# Antibody swaps against a Clostridioides helix-turn-helix domain

The target, a helix-turn-helix domain from Clostridioides: MKLSKLKELREQKGYTQQTLSTKMGMSIRAYAYKENGQRDFTVEELEQILYYLDINANELLEPHRKID

The starting antibody Fv, numbered sequentially along each chain: VH: QVQLQESGPGLVAPSQSLSITCTVSGFGVFIQPINWVRQPPGKGLEWLGMIGLFGSTSYNSALKSRLSISKDNSKSQVFLKMNSLHTDDTARYYCARIKPISERYWGQGTTLTVSS VL: DIVLTQSPASLSASVGETVTITCRASGNISDELAWYQQKQGKSPQLLVYYNSSLSDGVPSRFSGSGSGTQYSLKINSLQPDDFGSYYCQHNDFYFLTFGGGTKLEIK

Computed backbone of the complex, before any changes:
């Protein structure tokens, strides 16, 4: 997960951490922890992030991830 | 661009199972989130369930025990399965991509008749 | 789960009239409401998303408004092509719901 890219894209879409965390059913504290790199997002949380930001998964996935 | 097309059996007997396929195009490697919706003749739209980018699912609570949604990214297909069919399940069945803020994409739908 | 209550269920009007359809949500949906038009035998077509944003190609005589739990679709100067069914719709990632629909018929 490209966490600096996530922050950039969230802000470009006009979402605060509060707005996005509320849409995801997360507390803002839990979201902030994960966006700041203190904890990993789950697969289900990643699905929601990609949905709400309306972005391709490759924009957030690490470049070293091989997809043959 | 993005296109969705439903295909199904057309006519099925009560108590049998339905399987409908949504063939999608215009997505990348992973099929984007897809919702299933049905419409009985002369009636309103009813949401059935969804499948997410990585395979999470959610279902209409009234129908959950009879529904299963799955997909095969390699075939660009999403599947709706419904068990224990009743005549009340007669409807037009749609797959749709519903984006959070902007455009919606709908297939043309396929008609299912549940009759003896 | 959010329930959408749409009214009226049916409406008769003449070409040139202005009509309003309402949609009430069981909880605050924060402008996350869409409106569809559906012609008989066709798939639903998006008119309005995010409460008040017109989908591409939709005439400006359609407008969405409201906030919180109360929303409306207004159609000014009805045209023959506007007769059909209208649905409001709300969703989050996991769940989606429609209003019961409004059938708009020519008087």
């Amino acid at each position: 997960m490209k966490l600096s890219k996530l922050k950039e894209l969230r802000e470009q879409k006009g979402y605060t951490q509060q707005t996005l965390s509320t849409k995801m059913g997360m507390s803002i504290r839990a979201y902030a922890y994960k966006e700041n790199g203190q904890r990993d997002f789950t697969v289900e949380e990643l699905e929601q992030i990609l949905y709400y930001l309306d972005i391709n998964a490759n924009e957030l996935l690490e470049p070293h991830r091989k997809i043959d | 661009q993005v296109q969705l097309q439903e295909s199904g059996p057309g006519l099925v007997a009560p108590s049998q199972s339905l399987s409908i396929t949504c063939t999608v195009s215009g997505f990348g490697v992973f099929i984007q989130p897809i919702n299933w919706v049905r419409q009985p003749p002369g009636k309103g739209l009813e949401w059935l369930g969804m499948i997410g980018l990585f395979g999470s699912t959610s279902y209409n609570s009234a129908l959950k025990s009879r529904l299963s949604i799955s997909k095969d990214n390699s075939k660009s297909q999403v599947f709706l399965k419904m068990n224990s069919l009743h005549t009340d399940d007669t409807a037009r069945y749609y797959c749709a991509r519903i984006k959070p803020i902007s455009e919606r994409y709908w297939g043309q739908g396929t008609t299912l008749t549940v009759s003896s | 789960d959010i329930v959408l209550t749409q009214s009226p269920a049916s409406l008769s009007a003449s070409v040139g009239e202005t009509v309003t359809i309402t949609c009430r949500a069981s909880g605050n949906i924060s402008d996350e409401l869409a409106w569809y038009q559906q012609k008989q035998g066709k798939s639903p077509q998006l008119l309005v998303y995010y409460n008040s944003s017109l989908s591409d190609g939709v005439p400006s005589r359609f407008s969405g408004s409201g906030s919180g739990t109360q929303y409306s679709l207004k159609i000014n100067s009805l045209q023959p092509d506007d007769f059909g069914s209208y649905y409001c719709q709300h969703n989050d990632f996991y769940f989606l719901t429609f209003g019961g629909g409004t059938k708009l018929e020519i008087k």

All structures and binding effects here are computed, and none has been tested experimentally.

## Candidate 1

Problem: Is heavy p.Phe54Asn a favourable change for binding?

Solution: No, it is predicted to be strongly unfavourable. In CDR-H2, Phe54 rests against target Val43, Leu46, Glu47 and Leu50, and its backbone hydrogen-bonds to Glu47. With asparagine, no reliable binding arrangement emerges. A small polar amide probably cannot cover this largely hydrophobic patch.

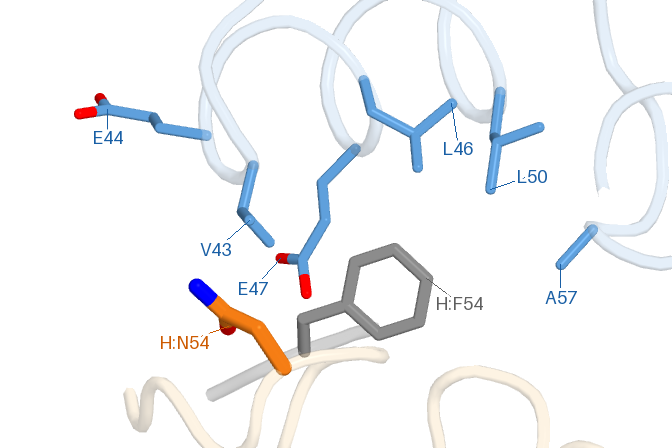
Heavy p.Phe54Asn by target Val43, Leu46, Glu47 and Leu50, with the old side chain gray, the new orange and the target's residues blue. These views use one predicted model apiece and draw its polar contacts as dashes; the text goes by what most predictions agree on, which may be fewer bonds.

## Candidate 2

Problem: Would heavy p.Gly52Ala count as affinity-maturing?

Solution: Yes, it matures predicted affinity and becomes the incumbent. Gly52 in CDR-H2 only grazes target Glu47, whereas alanine's methyl group packs against it, plausibly filling a small gap. Heavy Gln32 also gains contact with target Tyr51, and heavy Ser56 with target Glu44.

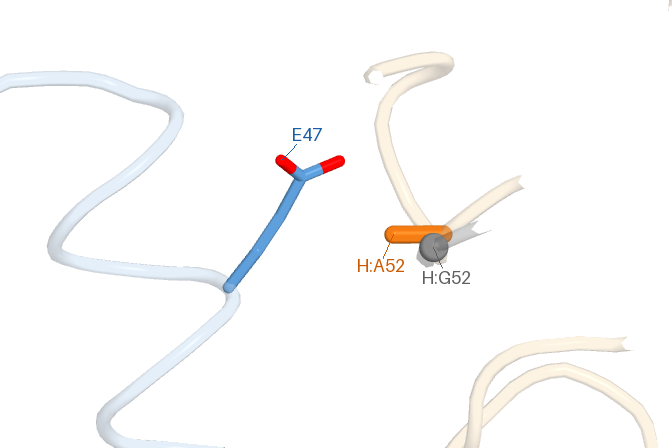
Heavy p.Gly52Ala beside target Glu47.

## Candidate 3

Problem: Does binding go down after light p.Tyr94Thr?

Solution: Yes, modelled binding goes down. Tyr94 in CDR-L3 hydrogen-bonds to target Glu44 and lies against both Glu44 and Gln48. Threonine keeps a hydroxyl but seems too short to use it, only brushing Glu44. Heavy Ser56 also loses its packing there.

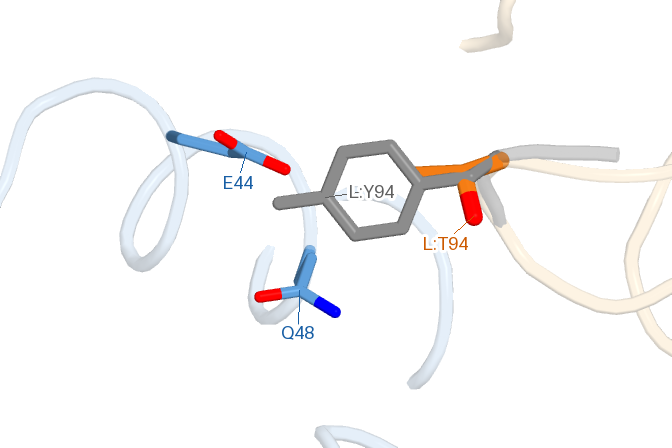
Light p.Tyr94Thr with target Glu44 and Gln48.

## Candidate 4

Problem: What happens to affinity with light p.Asp92Val?

Solution: Predicted affinity falls. Either residue at this CDR-L3 position makes only glancing contact with target Tyr51 and Tyr52. The cost may be indirect, since heavy Ser56 loses its packing on target Glu44 and its backbone hydrogen bond to Glu47.

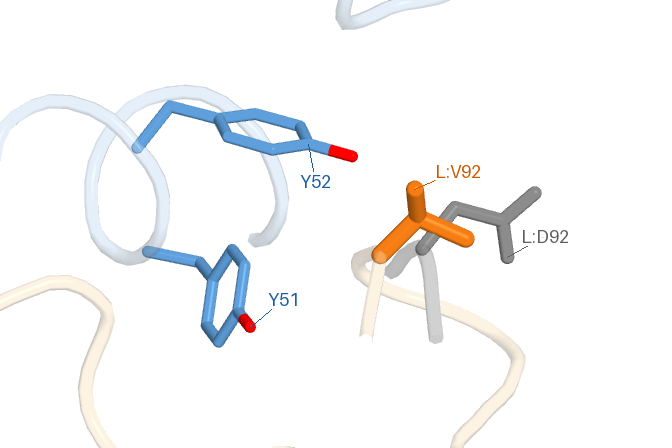
Light p.Asp92Val near target Tyr51 and Tyr52.

## Candidate 5

Problem: Does heavy p.Ser56Lys favour binding?

Solution: No, the prediction is strongly unfavourable. Ser56 in CDR-H2 touches target Glu44 and hydrogen-bonds to Glu47 through both side chain and backbone. Lysine trades these for a salt bridge to Glu44, while heavy Ala52 and Gly55 also lose hold of Glu47. Neither the charge pair nor new packing of heavy Pro100 on target Tyr52 appears to compensate.

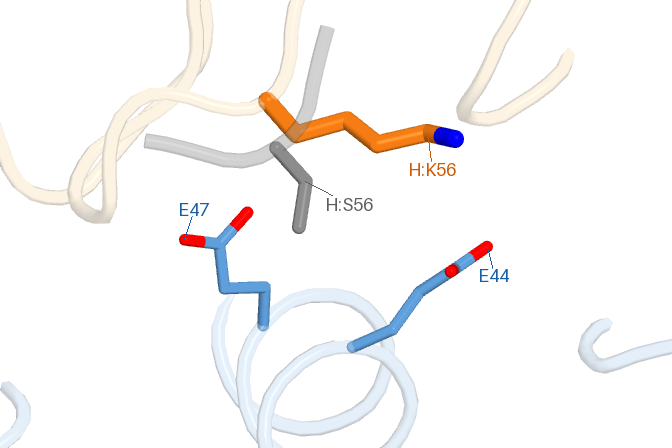
Heavy p.Ser56Lys with target Glu44 and Glu47.

## Candidate 6

Problem: Would light p.Asp92Trp mature affinity?

Solution: No, it sharply erodes predicted affinity. Despite its size, tryptophan skims target Tyr51 and Tyr52 just as aspartate does, and heavy Ser56 slips off target Glu44. These small changes do not explain so large a drop.

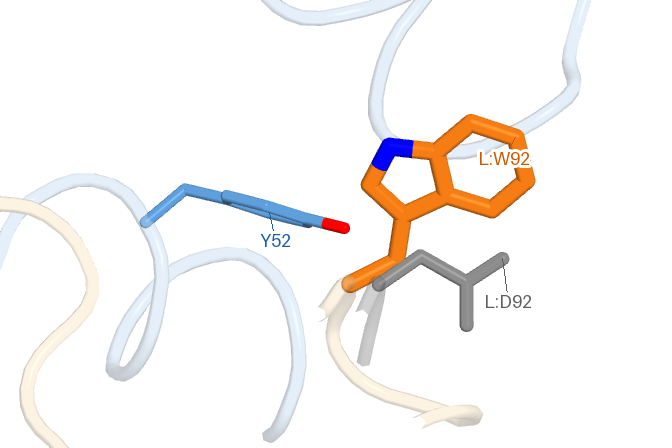
Light p.Asp92Trp near target Tyr52.

## Candidate 7

Problem: Is binding weaker after light p.Phe93Pro?

Solution: Yes, it is predicted to be much weaker. Phe93 in CDR-L3 nestles against target Glu47, Gln48, Tyr51 and Tyr52, with a backbone hydrogen bond to Tyr52. Proline, lacking both the aromatic ring and a backbone NH, loses that bond and the Glu47 contact. The antibody repositions, picking up contacts with target Asp54 and Ala57 but pulling heavy Gln32 and Pro33 off Tyr51.

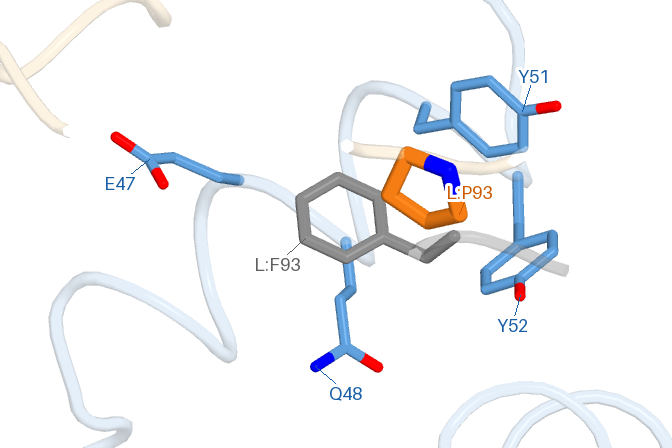
Light p.Phe93Pro among target Glu47, Gln48, Tyr51 and Tyr52.

## Candidate 8

Problem: How does affinity respond to light p.Phe93Met?

Solution: Computed affinity falls steeply. Methionine still reaches target Glu47, Gln48 and Tyr51 but loses Tyr52 entirely. Heavy Ser56 and light Tyr94 each give up a hydrogen bond too. A flexible hydrophobic chain seems a poor stand-in for the flat ring.

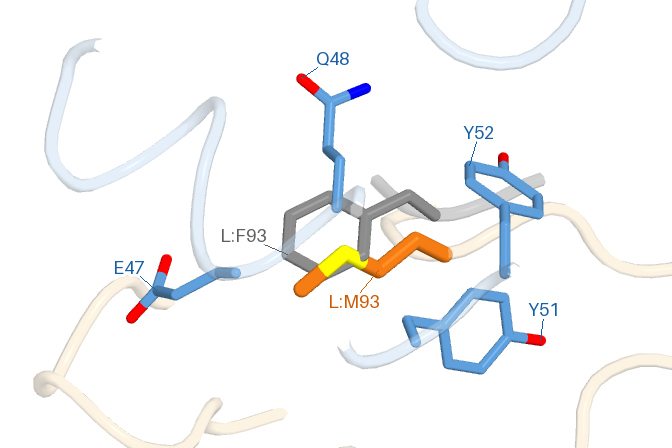
Light p.Phe93Met among target Glu47, Gln48, Tyr51 and Tyr52.

## Candidate 9

Problem: Is light p.Tyr94Leu favourable for binding?

Solution: No, it is predicted to be unfavourable. Leucine keeps no lasting target contact, and heavy Gln32 and Ser56 shed contacts as well. Together with threonine, it suggests that reaching target Glu44 and Gln48 takes tyrosine's long ring and polar tip.

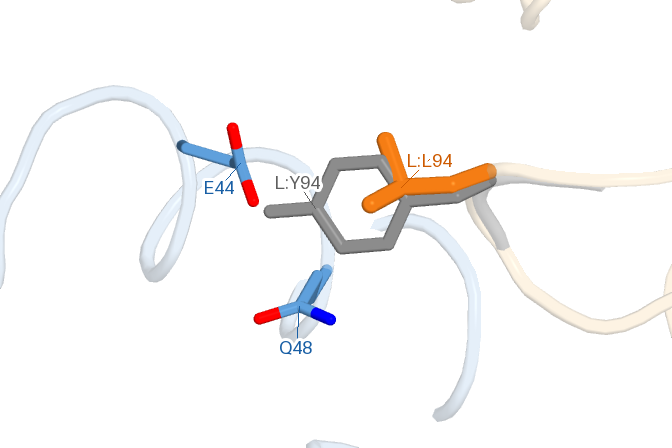
Light p.Tyr94Leu with target Glu44 and Gln48.

## Candidate 10

Problem: Is heavy p.Ala52Tyr an affinity-maturing swap?

Solution: No, modelled affinity erodes badly. Tyrosine still packs on target Glu47, and light Asp92 and Phe93 gain contacts. However, heavy Ser56 loses its Glu44 packing and backbone bond to Glu47, and heavy Gln32 its bond to target Asp54. A space that suits a methyl is probably crowded by a ring.

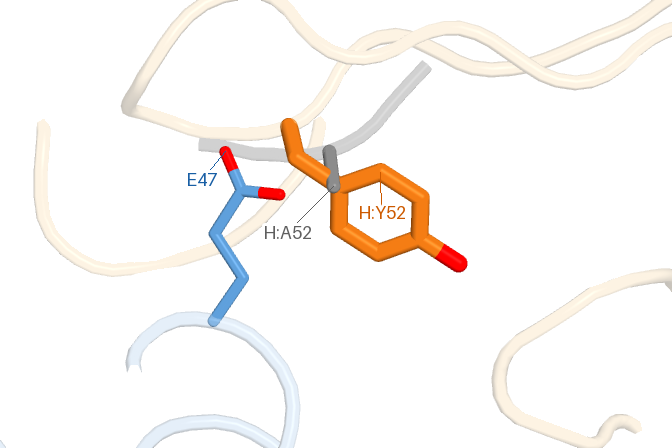
Heavy p.Ala52Tyr beside target Glu47.

## Candidate 11

Problem: Does binding drop after heavy p.Phe54Tyr?

Solution: Yes, predicted binding drops. Tyrosine preserves the packing on target Val43, Leu46 and Glu47 and the backbone bond to Glu47, so the contacts offer no explanation. Burying an unpaired hydroxyl in a greasy patch is one possible cost.

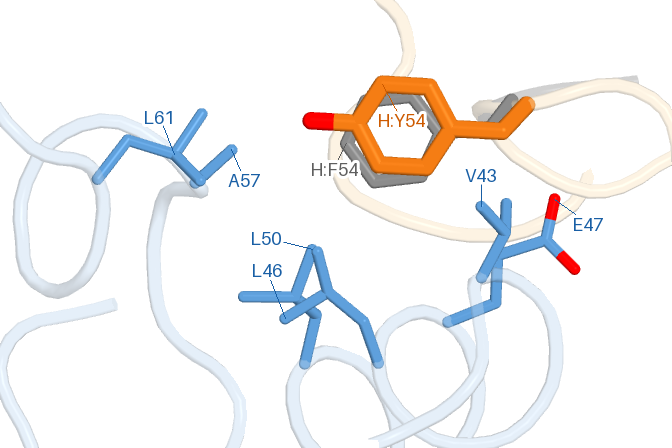
Heavy p.Phe54Tyr by target Val43, Leu46, Glu47 and Leu50.

## Candidate 12

Problem: What does light p.Asp92Tyr do to affinity?

Solution: Predicted affinity plunges, and the model finds no convincing way to dock the antibody. Aspartate hardly meets target Tyr51 and Tyr52, yet valine, tryptophan and tyrosine all fare worse. Perhaps it supports the shape of CDR-L3.

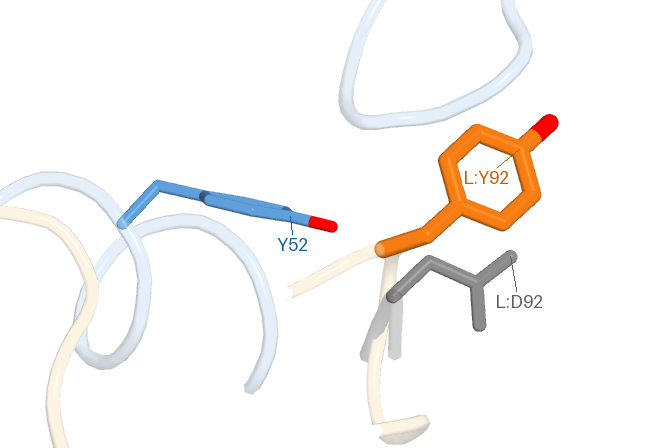
Light p.Asp92Tyr near target Tyr52.

## Candidate 13

Problem: Would light p.Phe93Glu be a favourable change?

Solution: No, it is computed to be highly unfavourable. Glutamate touches target Gln48 and Tyr51 and bonds to the Gln48 backbone, but it loses Tyr52 and sets a negative charge beside Glu47, which likely repels it. The antibody shifts, and heavy Gln32 leaves target Tyr51 and Asp54 for Ile55 and Asn56.

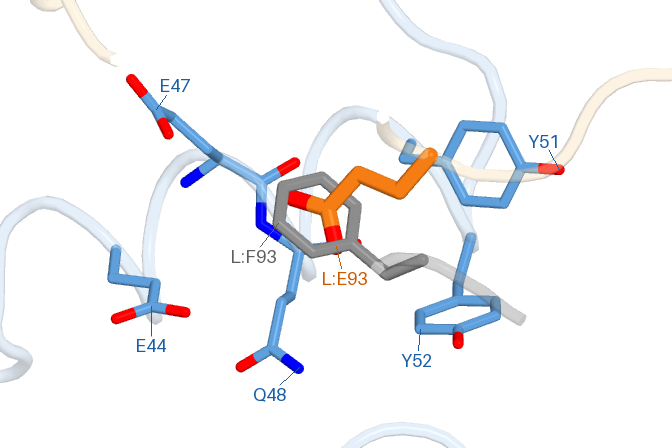
Light p.Phe93Glu among target Glu47, Gln48, Tyr51 and Tyr52.

## Candidate 14

Problem: Does heavy p.Ser56Ala mature affinity?

Solution: No, expected affinity erodes severely. Alanine holds neither target Glu44 nor Glu47, and the complex rearranges, taking heavy Gln32 and Pro33 away from target Tyr51. Since lysine also does poorly, serine's short reach and hydroxyl both appear to matter.

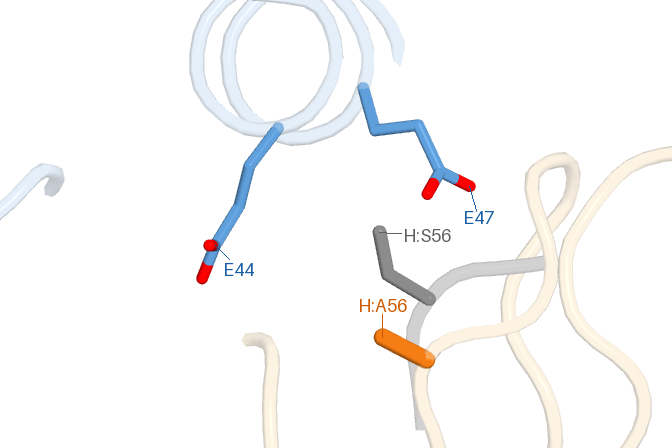
Heavy p.Ser56Ala with target Glu44 and Glu47.

## Candidate 15

Problem: Does binding go down after heavy p.Lys99Gly?

Solution: No, predicted binding goes up instead, and this candidate becomes the incumbent, keeping heavy Ala52. Lys99 in CDR-H3 forms a salt bridge with target Asp54, while glycine merely brushes Tyr51. In exchange, neighbouring heavy Pro100 settles onto Asp54. Glycine's small size and backbone freedom may let the loop fit more closely.

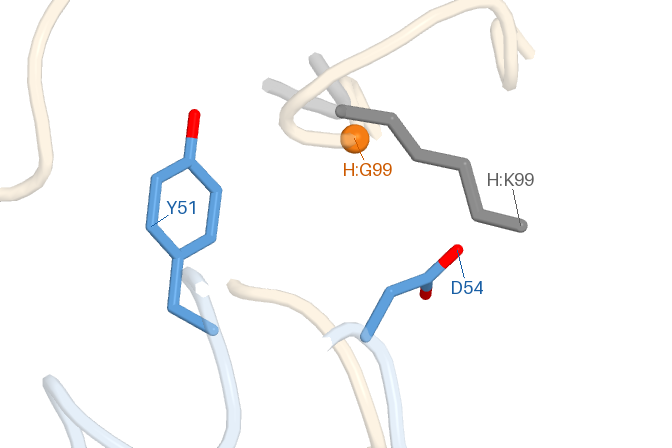
Heavy p.Lys99Gly with target Tyr51 and Asp54.

## Candidate 16

Problem: What happens to affinity when light p.Phe93Tyr is introduced?

Solution: Modelled affinity falls sharply, although tyrosine retains all of phenylalanine's contacts. Nearby, light Asn91 loses its hydrogen bond to target Tyr51 and heavy Pro100 leaves Asp54 for Tyr52, while the backbones of heavy Ile98 and Gly99 bond to Tyr51. The extra hydroxyl may disturb this cluster, though the contacts hardly account for the size of the loss.

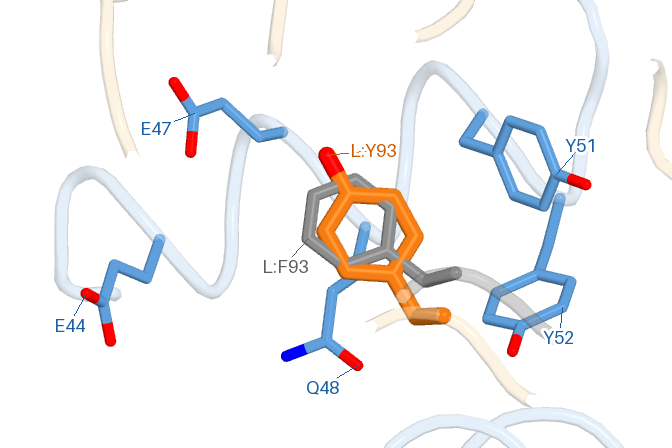
Light p.Phe93Tyr among target Glu47, Gln48, Tyr51 and Tyr52.

## Candidate 17

Problem: Is heavy p.Ile101Thr favourable for binding?

Solution: It is predicted to be neutral, so the incumbent stays. Ile101 in CDR-H3 has no persistent target contact, and threonine adds a hydrogen bond to target Asp54. Meanwhile, heavy Phe54 loses contact with target Leu50, which may cancel any gain.

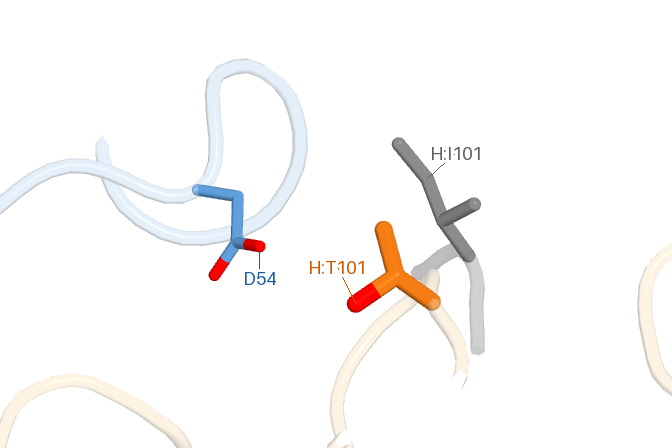
Heavy p.Ile101Thr beside target Asp54.

## What this target wants

The best design is candidate 15, carrying heavy p.Gly52Ala and p.Lys99Gly: VH: QVQLQESGPGLVAPSQSLSITCTVSGFGVFIQPINWVRQPPGKGLEWLGMIALFGSTSYNSALKSRLSISKDNSKSQVFLKMNSLHTDDTARYYCARIGPISERYWGQGTTLTVSS VL: DIVLTQSPASLSASVGETVTITCRASGNISDELAWYQQKQGKSPQLLVYYNSSLSDGVPSRFSGSGSGTQYSLKINSLQPDDFGSYYCQHNDFYFLTFGGGTKLEIK

Its predicted binding is far better than that of the starting antibody, and confidence in the modelled interface is moderate.

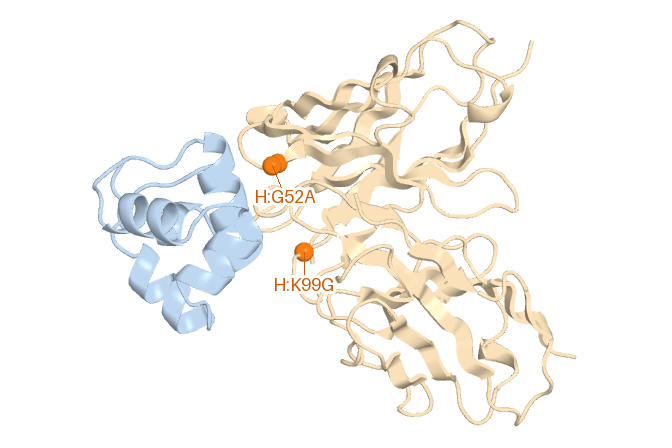
The final complex, with the target pale blue, the binder pale orange and side chains that differ from the start as orange spheres.

The predictions favour a close fit along the target's helical stretch from Val43 to Tyr52. Two phenylalanines anchor it: heavy Phe54 on target Val43, Glu47 and Leu50, and light Phe93 on target Glu47, Gln48, Tyr51 and Tyr52. Even tyrosine is a poorer choice at either position.

Around target Glu47, small residues do best: a methyl at heavy 52, a serine hydroxyl at heavy 56, and backbone hydrogen bonds from heavy 54 to 56. Light 94 prefers tyrosine to reach target Glu44 and Gln48, and heavy 99 prefers glycine to lysine. Heavy Gln32, Pro33 and Pro100 and light Asn91 surround target Tyr51, and light Glu32 pairs with target Lys23, though no swap tests these five directly.

The models argue against bulk at heavy 52, negative charge at light 93, and hydrophobic or aromatic replacements for light Asp92. They also warn against adding a salt bridge or hydrogen bond at the expense of the surrounding fit.